Biochemist: The target is a LuxR family transcriptional regulator from Embleya, possibly just one domain: MDKLSLRTATKEQLASARSTSSGRSSVAMPGGSRRQLRQTLIALTAGNALDRHENPGEASLIVLTGHIRLSAGDDSVEGTSGDLLVVPEEPHTVEAVEDSAVILTVGTSGTTAGA

The starting binder is an antibody Fv: VH: EVKLEESGGGLVQPGGSMKLSCAASGFPLSNMWVDWVRQSPEKGLEWVAEIKTKIMSFAIHYAESVKGRFTVSRDDSKSSVYLQMNSLRAEDTGIYYCSGQLFHYWGQGTLVTVSA VL: QVVLTQSPGIMSASPGEKVTITCSASSSVEEIYWFQQKPGTSPKLWIYSTDNLKSGVPARFRGSGSGTSYSLTISRMEAEDAATYYCQQNRKRPYTFGGGTKLEIK

A model of the two together, with the target as the first chain:
Amino acid sequence: MDKLSLRTATKEQLASARSTSSGRSSVAMPGGSRRQLRQTLIALTAGNALDRHENPGEASLIVLTGHIRLSAGDDSVEGTSGDLLVVPEEPHTVEAVEDSAVILTVGTSGTTAGA
Amino acid sequence: EVKLEESGGGLVQPGGSMKLSCAASGFPLSNMWVDWVRQSPEKGLEWVAEIKTKIMSFAIHYAESVKGRFTVSRDDSKSSVYLQMNSLRAEDTGIYYCSGQLFHYWGQGTLVTVSA
Amino acid sequence: QVVLTQSPGIMSASPGEKVTITCSASSSVEEIYWFQQKPGTSPKLWIYSTDNLKSGVPARFRGSGSGTSYSLTISRMEAEDAATYYCQQNRKRPYTFGGGTKLEIK
């Protein structure tokens, strides 16, 4: 059994993101790379974004702290602490309105959601 | 402290042109997406345009009422966003605000009056 | 486009009264922003994403709602709360604002 404190990881990754020129930092959750369910904690400083142009498959975002905006086309939804956002299976952008930390969960049973 | 300051407003005749500027300080404009919003007694608050950052491919969107007549642009090296307004109409009269980072920051506004 | 209708257009409240301002959307939206504006000043973000108070906003303010129906509530009116309040949706372009509610003290 593996454990990661999200409270501690959030604090560490936000500090790291603030100290780097990219304004981004991330850490993979235990067992992620070799499992079908991949989870990453991502910290973004205000004004930074993730722009995903590839077909993402099934994904979700859990907002641990801060304020993000998830956009696809002309539609958007926002998330703050405690929100779960269902990520569309089309190109999208995650924008940090404030310093933010999120858990990105991606299904890896192939590069598409399939049938 | 984040500050936005609009300039370039004034009186213009219908059919005329005017360029507004929005100067940003206290936050890198390169990390700030900006919206233009105008306000008039007749129409209230009205979203006009947005311009995104480089990481978002400088995406631009306009309200239908201004599309084809207004052009938004940015110069991150000068920490400024611009609104070029052409073919101005009486209904374009109002106070124009630049607003940053999903409406978290607002300038003081600049008055545009379109009148014969 | 999404039309936002605010009610009432104008209201008065005495100090200490509970105030409720409503915002109705012509189609379902996920969240609403609220702005406060005083005469001669620009709008200020007051509540974002329906129920999140902007930093510095007094705790007597509360946002709530879902779907097409949203509200801003002041638990106990204070003189400094006299202002015009606007709701906004920014989920779908074009972003749109309500017509405003002018809140007066007394």
């Amino acid at each position: 059994m593996d454990k990661l404190s999200l409270r501690t990881a959030t604090k560490e990754q936000l500090a790291s993101a603030r100290s780097t020129s990219s304004g981004r930092s991330s850490v993979a959750m235990p067992g992620g790379s070799r499992r079908q369910l991949r989870q990453t904690l991502i910290a973004l400083t205000a004004g930074n974004a993730l722009d995903r142009h590839e077909n993402p498959g099934e994904a979700s975002l859990i907002v641990l702290t801060g304020h993000i905006r998830l956009s696809a086309g002309d539609d958007s939804v926002e998330g703050t602490s405690g929100d779960l956002l269902v990520v569309p299976e089309e190109p999208h952008t995650v924008e940090a309105v404030e310093d933010s930390a999120v858990i990105l969960t991606v299904g890896t049973s192939g590069t598409t959601a399939g049938a | 402290e984040v500050k936005l300051e609009e300039s370039g407003g004034g009186l213009v005749q219908p059919g005329g042109s005017m360029k507004l500027s929005c100067a940003a300080s206290g936050f890198p404009l390169s990390n700030m997406w900006v919206d233009w919003v105008r306000q008039s007694p007749e129409k209230g608050l009205e979203w006009v345009a947005e311009i995104k950052t480089k990481i978002m491919s400088f995406a631009i969107h306009y309200a239908e009422s201004v599309k084809g007549r207004f052009t938004v642009s940015r110069d991150d090296s000068k920490s400024s966003v611009y609104l070029q307004m052409n073919s101005l109409r009486a209904e374009d009269t109002g106070i124009y605000y630049c607003s940053g980072q999903l409406f978290h920051y607002w300038g003081q506004g600049t008055l545009v009056t379109v009148s014969a | 486009q999404v039309v936002l209708t605010q009610s009432p257009g104008i209201m008065s409240a005495s100090p200490g009264e509970k105030v409720t301002i409503t915002c109705s959307a012509s189609s379902s939206v996920e969240e609403i922003y609220w702005f406060q504006q005083k005469p001669g000043t620009s709008p200020k973000l007051w509540i974002y994403s329906t129920d999140n108070l902007k930093s510095g906003v007094p705790a007597r303010f509360r946002g709530s709602g879902s779907g097409t129906s949203y509200s801003l509530t002041i638990s106990r009116m204070e003189a400094e709360d006299a202002a015009t309040y606007y709701c906004q949706q920014n989920r779908k372009r074009p972003y749109t604002f309500g017509g405003g509610t002018k809140l007066e003290i007394k």

Where do they meet?

Structural biologist: On target strands and loops spanning A46 to D51, H67 to T80 and T93 to E98. The heavy chain (HC) mostly covers the first and last stretches, and the light chain (LC) the middle one. Binder residues carry a chain label, and numbering is sequential along each chain, not by an antibody scheme. The structures and every change in binding are computed predictions, unconfirmed by measurement.

Biochemist: Does I to M at LC position 32 gain or lose affinity?

Structural biologist: Neither, by prediction. This CDR-L1 position has no stable contact with the target as isoleucine or methionine, which probably explains the indifference. The starting design remains the reference, the best so far, on which each candidate is built.

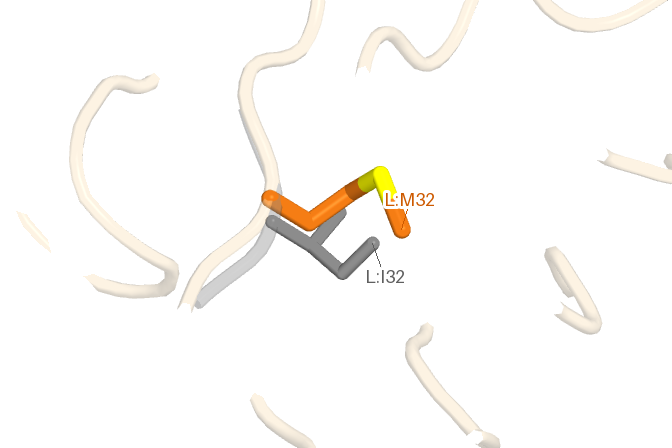
I to M at LC position 32, with the old side chain gray and the new orange; target residues, blue in close-ups, are too distant to appear. Throughout, dashed lines are the polar contacts of just the one model drawn; the discussion ignores those that don't recur across predictions.

Biochemist: Are L to F at HC position 102 and K to L at LC position 92 tolerated together?

Structural biologist: No, predicted affinity falls sharply. In the reference, HC L102 in CDR-H3 rests against target R69, E78 and V97, while LC K92 in CDR-L3 grazes target D74 and D75. The candidate cannot be placed reliably. Removing a positive charge near two aspartates might hurt, but neither substitution can be singled out.

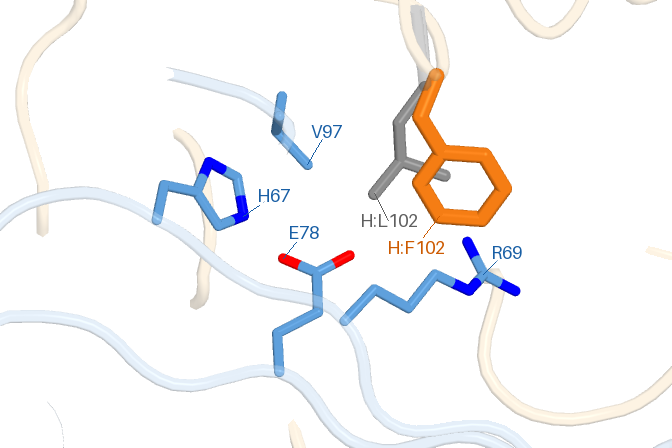
L to F at HC position 102, overlaid on the earlier pose beside target H67, R69, E78 and V97.

Biochemist: After M to L at HC position 56, does the binder attach better?

Structural biologist: Yes, it is predicted to attach better. The CDR-H2 methionine lies against target T93 and E95. Leucine keeps both and adds target A49 and D51, so its branched shape seems to fit better across these strands. This candidate becomes the reference.

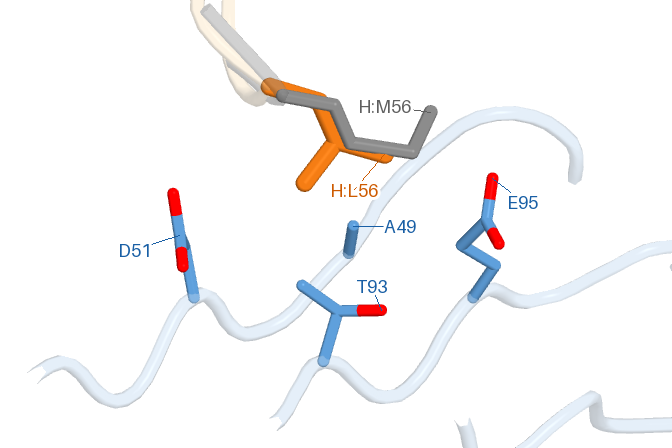
M to L at HC position 56, with target A49, D51, T93 and E95.

Biochemist: I need a binder at least as good as the reference. Does T to I at HC position 53, with F to Y at HC position 58, clear that bar?

Structural biologist: Yes, it roughly matches it in prediction. Within CDR-H2, HC T53 skims target G47, and isoleucine only skims G47 and A49. Neither ring at HC position 58 holds a lasting contact. HC L102 picks up contact with target E78, without evident benefit, so the reference stays.

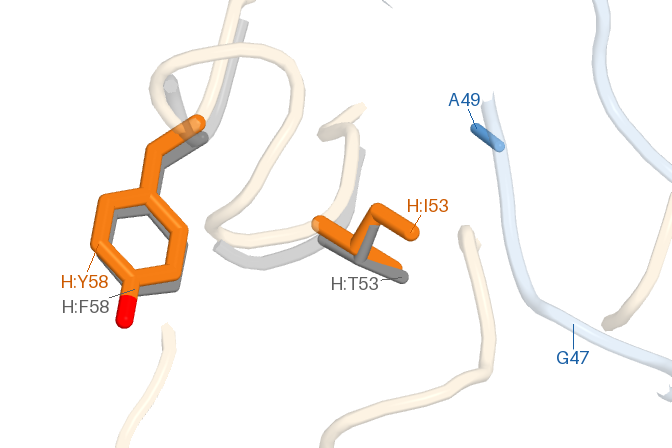
T to I at HC position 53 and F to Y at HC position 58, with target G47 and A49.

Biochemist: Does I to A at HC position 55, with L to F at HC position 102, gain or lose affinity?

Structural biologist: It gains a great deal of predicted affinity and becomes the reference. In CDR-H2, HC I55 leans on target A49, whereas alanine just brushes A49 and D51. HC F102 keeps leucine's contact with target R69 but gives up V97, whose backbone now hydrogen-bonds to HC Q101. LC R91 loses some contact with target S76, and LC Y95 loses its hydrogen bond to target R69.

An aromatic ring can pair favorably with arginine, and alanine may let its loop settle, but the credit cannot be divided. The earlier loss involving this phenylalanine evidently depends on its context.

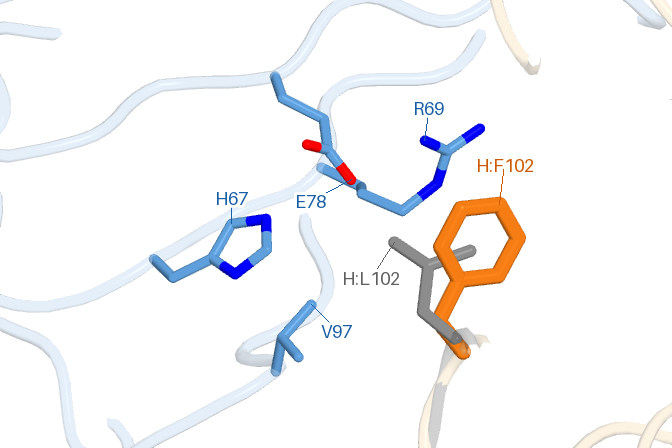
L to F at HC position 102, with target H67, R69, E78 and V97.

Biochemist: Are W to V at HC position 33 and R to T at LC position 93 tolerated?

Structural biologist: No, much of the computed affinity is lost. HC W33 in CDR-H1 spreads over target G47, E95, A96 and V97, while valine hardly reaches E95. LC R93 in CDR-L3 forms a salt bridge with target D74 and hydrogen-bonds to the G73 backbone, while threonine retains only the backbone bond to D74. Nearby HC packing also thins. Either substitution could be responsible.

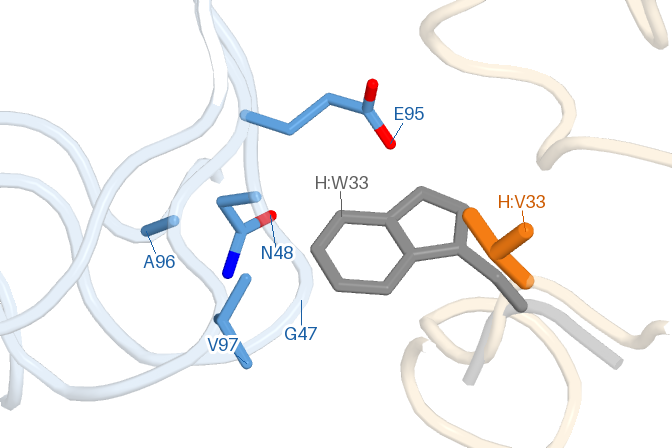
W to V at HC position 33, with target G47, N48, E95, A96 and V97.

Biochemist: With F to M at HC position 27 and R to W at LC position 91, does it attach better?

Structural biologist: No, it is expected to attach far less well. HC F27 in CDR-H1 sits against target A46, and LC R91 in CDR-L3 hydrogen-bonds to the backbone of target S76 and touches V77. The candidate's placement is too uncertain to show what replaces those contacts or which substitution matters.

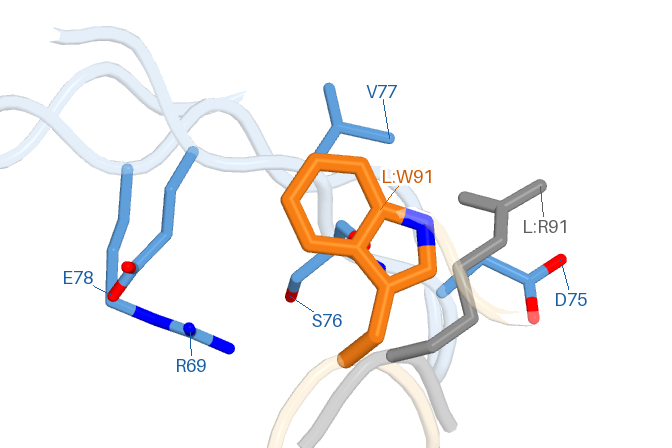
R to W at LC position 91, overlaid on the earlier pose beside target R69 and D75 to E78.

Biochemist: Does Y to H at LC position 33 at least equal the reference?

Structural biologist: No, the prediction falls short. This CDR-L1 tyrosine lies against target E78 and hydrogen-bonds to it. Histidine scarcely touches it, probably because it is shorter. LC N90 gains hydrogen bonds to target S76 and E78, but HC Q101 lets go of target V97.

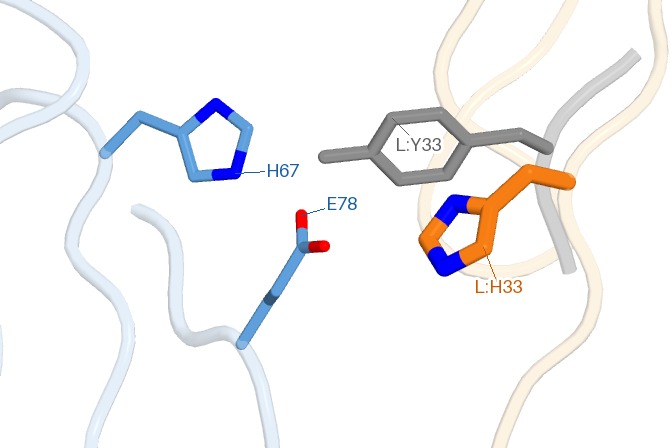
Y to H at LC position 33, with target H67 and E78.

Biochemist: Does F to Y at HC position 102 gain or lose affinity?

Structural biologist: It loses predicted affinity. Tyrosine keeps the packing against target R69, extends it to E95 and hydrogen-bonds to both, although HC Q101 stops packing against target V97. The contacts do not readily explain the loss. Perhaps the new bonds fail to repay the cost of stripping water from the hydroxyl.

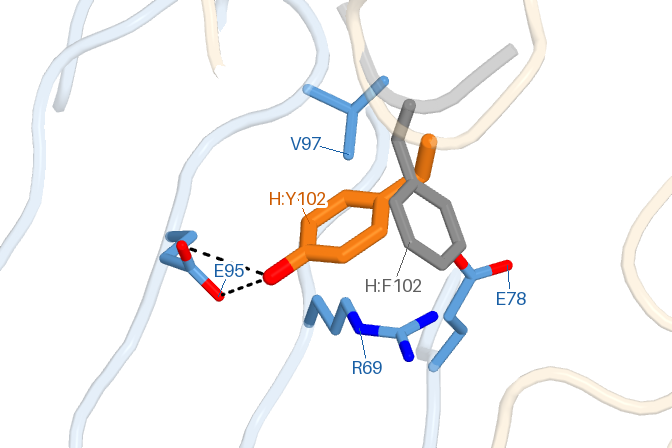
F to Y at HC position 102, with target R69, E78, E95 and V97.

Biochemist: Does the binder tolerate W to N at HC position 33 with K to R at HC position 52?

Structural biologist: No, modelled affinity drops steeply. Asparagine trades tryptophan's broad packing for a hydrogen bond to target E95. In CDR-H2, arginine preserves lysine's salt bridge to E95 but brings positive charge near target R69. HC L56 also loses target A49 and D51. Lost packing and repulsion are both plausible causes.

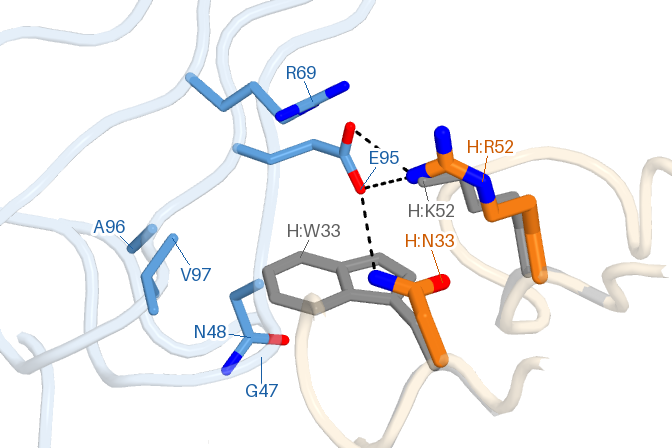
W to N at HC position 33 and K to R at HC position 52, with target G47, R69 and E95 to V97.

Biochemist: Does Y to L at LC position 33 make it attach better?

Structural biologist: No, predicted attachment is much weaker. Leucine cannot make tyrosine's hydrogen bond to target E78 and only grazes it. HC Q101 loses target V97, and LC E30 loses target V77. Taken with histidine, this suggests that both tyrosine's reach and its hydroxyl matter.

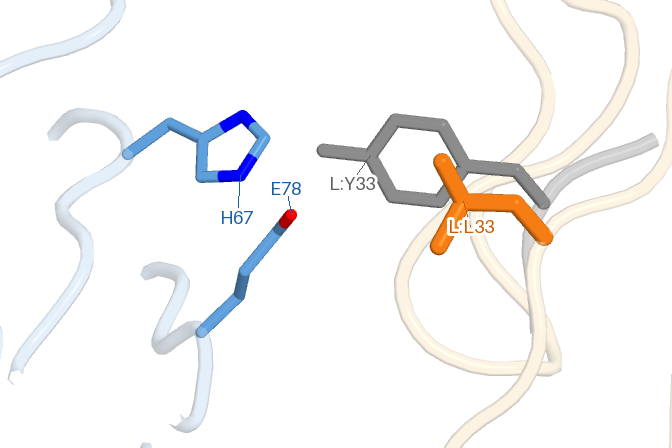
Y to L at LC position 33, with target H67 and E78.

Biochemist: Does R to K at LC position 93 meet the bar set by the reference?

Structural biologist: No, it is predicted to fall short. Lysine keeps the backbone bond to target D74 but loses the salt bridge, the packing and the bond to target G73. Charge alone seems insufficient without arginine's longer reach and its several hydrogen-bond donors.

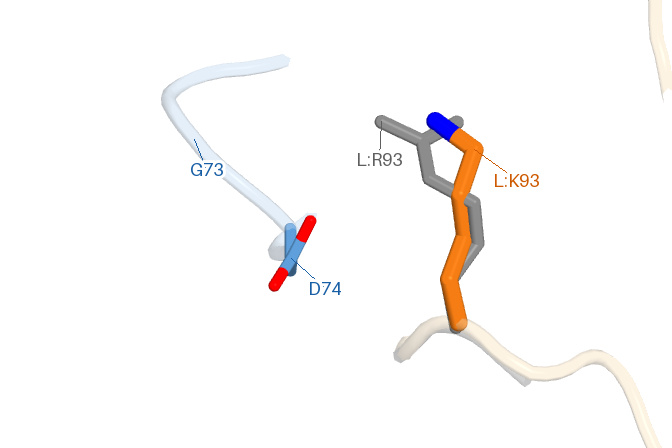
R to K at LC position 93, with target G73 and D74.

Biochemist: And is R to Y at LC position 93 a gain or a loss?

Structural biologist: A large predicted loss. No trustworthy arrangement of the complex emerges, so the new contacts are unknown. A neutral ring cannot reproduce arginine's salt bridge to target D74, which may contribute.

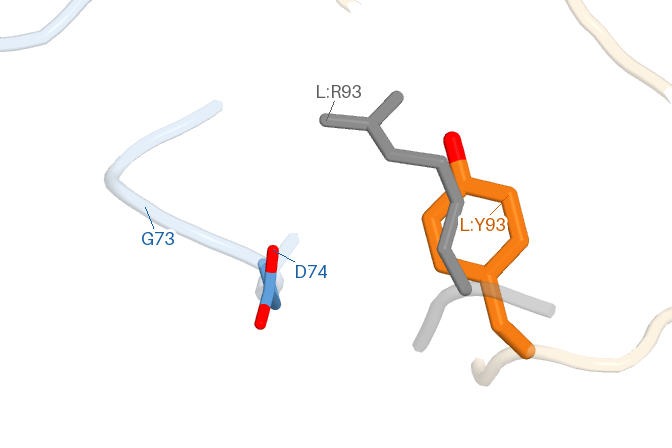
R to Y at LC position 93, with target G73 and D74.

Biochemist: Is S to F at LC position 49 tolerated?

Structural biologist: No, computed affinity is far lower. This CDR-L2 serine hydrogen-bonds to target E78. Phenylalanine instead presses against target E78, G79 and T80, while LC E31 loses its bond to the E78 backbone, and LC E30 and HC Q101 lose packing. The ring probably crowds a spot suited to a small polar group.

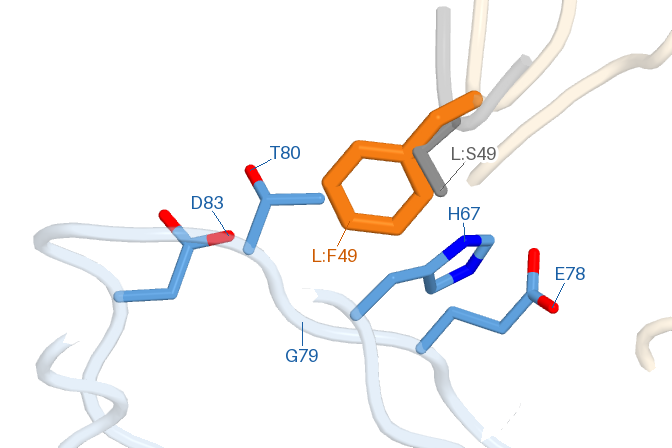
S to F at LC position 49, with target H67, E78, G79, T80 and D83.

Biochemist: After Y to N at LC position 48, does it attach better?

Structural biologist: No, less well in the prediction. This framework tyrosine rests on target H67, which the smaller asparagine hardly reaches, and HC Q101 loses its packing against target V97. Even a framework ring appears to contribute here.

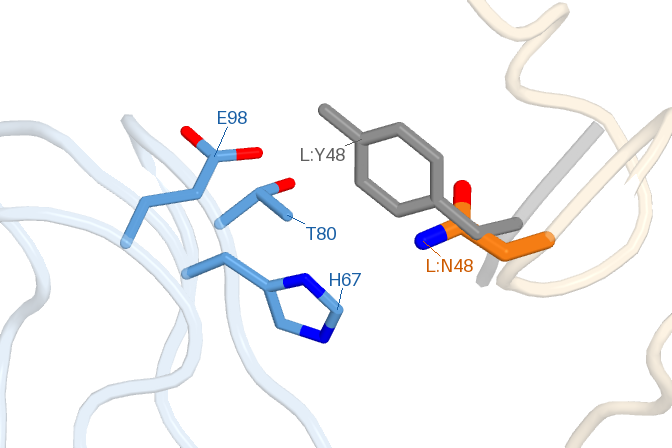
Y to N at LC position 48, with target H67, T80 and E98.

Biochemist: Does F to L at HC position 102, with R to N at LC position 93, measure up to the reference?

Structural biologist: No, the prediction falls far short. The candidate removes both the ring against target R69 and the charge pairing with target D74, and its own binding geometry is unresolved. Other replacements of LC R93 hurt on their own, so this does not isolate the value of HC F102.

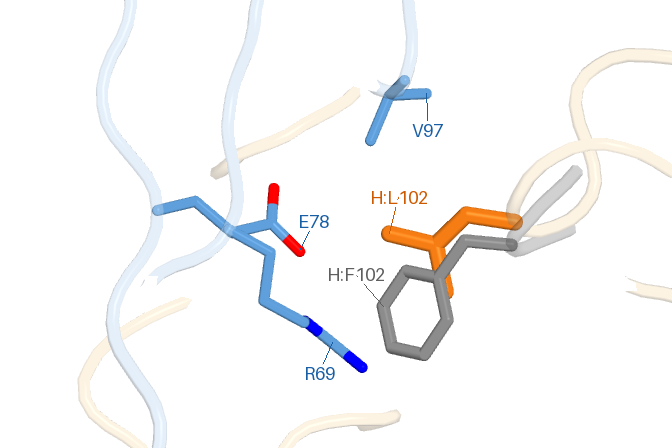
F to L at HC position 102, with target R69, E78 and V97.

Biochemist: Does Y to H at LC position 48, with N to T at LC position 52, gain or lose affinity?

Structural biologist: It loses modelled affinity. Histidine still lies against target H67, as tyrosine does, and in CDR-L2 threonine gives up only asparagine's faint touch on target T80. Such small contact changes leave the loss unexplained.

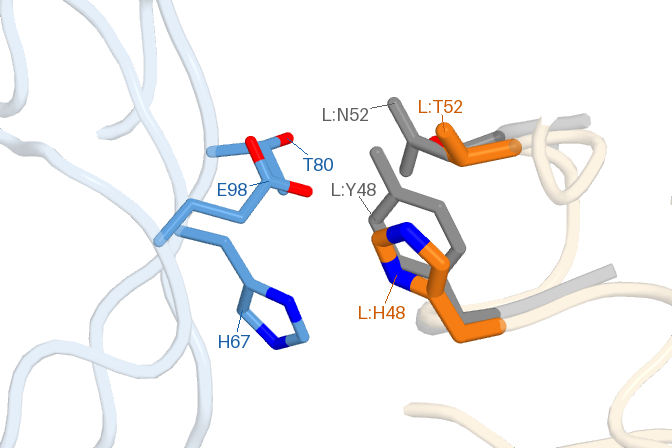
Y to H at LC position 48 and N to T at LC position 52, with target H67, T80 and E98.

Biochemist: Which design is best overall?

Structural biologist: The one carrying I to A at HC position 55, M to L at HC position 56 and L to F at HC position 102. It is predicted to bind far better than the start, with a confidently modelled interface.

Its sequence is: VH: EVKLEESGGGLVQPGGSMKLSCAASGFPLSNMWVDWVRQSPEKGLEWVAEIKTKALSFAIHYAESVKGRFTVSRDDSKSSVYLQMNSLRAEDTGIYYCSGQFFHYWGQGTLVTVSA VL: QVVLTQSPGIMSASPGEKVTITCSASSSVEEIYWFQQKPGTSPKLWIYSTDNLKSGVPARFRGSGSGTSYSLTISRMEAEDAATYYCQQNRKRPYTFGGGTKLEIK

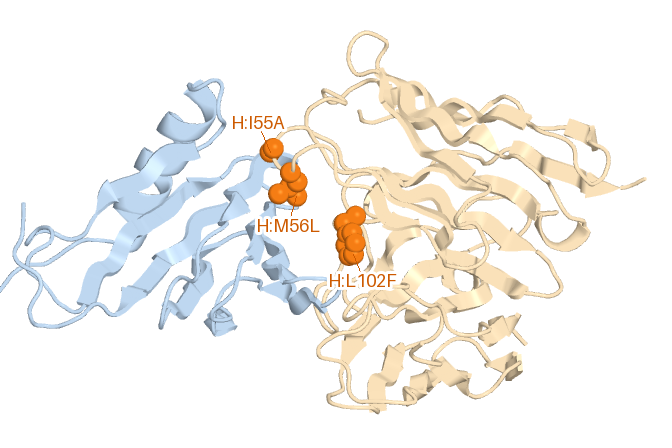
The whole final complex, with the target pale blue, the binder pale orange and side chains that differ from the start as orange spheres.

Biochemist: What does this target want from a binder?

Structural biologist: On the HC, the predictions favor leucine at position 56, spanning target A49, D51, T93 and E95, and the pairing of a small HC A55 with HC F102, whose ring meets target R69. They also favor keeping the broad HC W33 over target G47 and E95 to V97, positive HC K52 beside target E95, HC F27 on target A46, and LC R91 and K92 by target S76 and D75, although that evidence comes only from paired substitutions.

Single substitutions support arginine at LC position 93 for target G73 and D74, the hydroxyls of LC Y33 and the small LC S49 for target E78, and tyrosine at LC position 48 against target H67. The predictions argue against shortening those long side chains, adding bulk at LC position 49, or putting a hydroxyl on HC F102, even though it makes extra hydrogen bonds.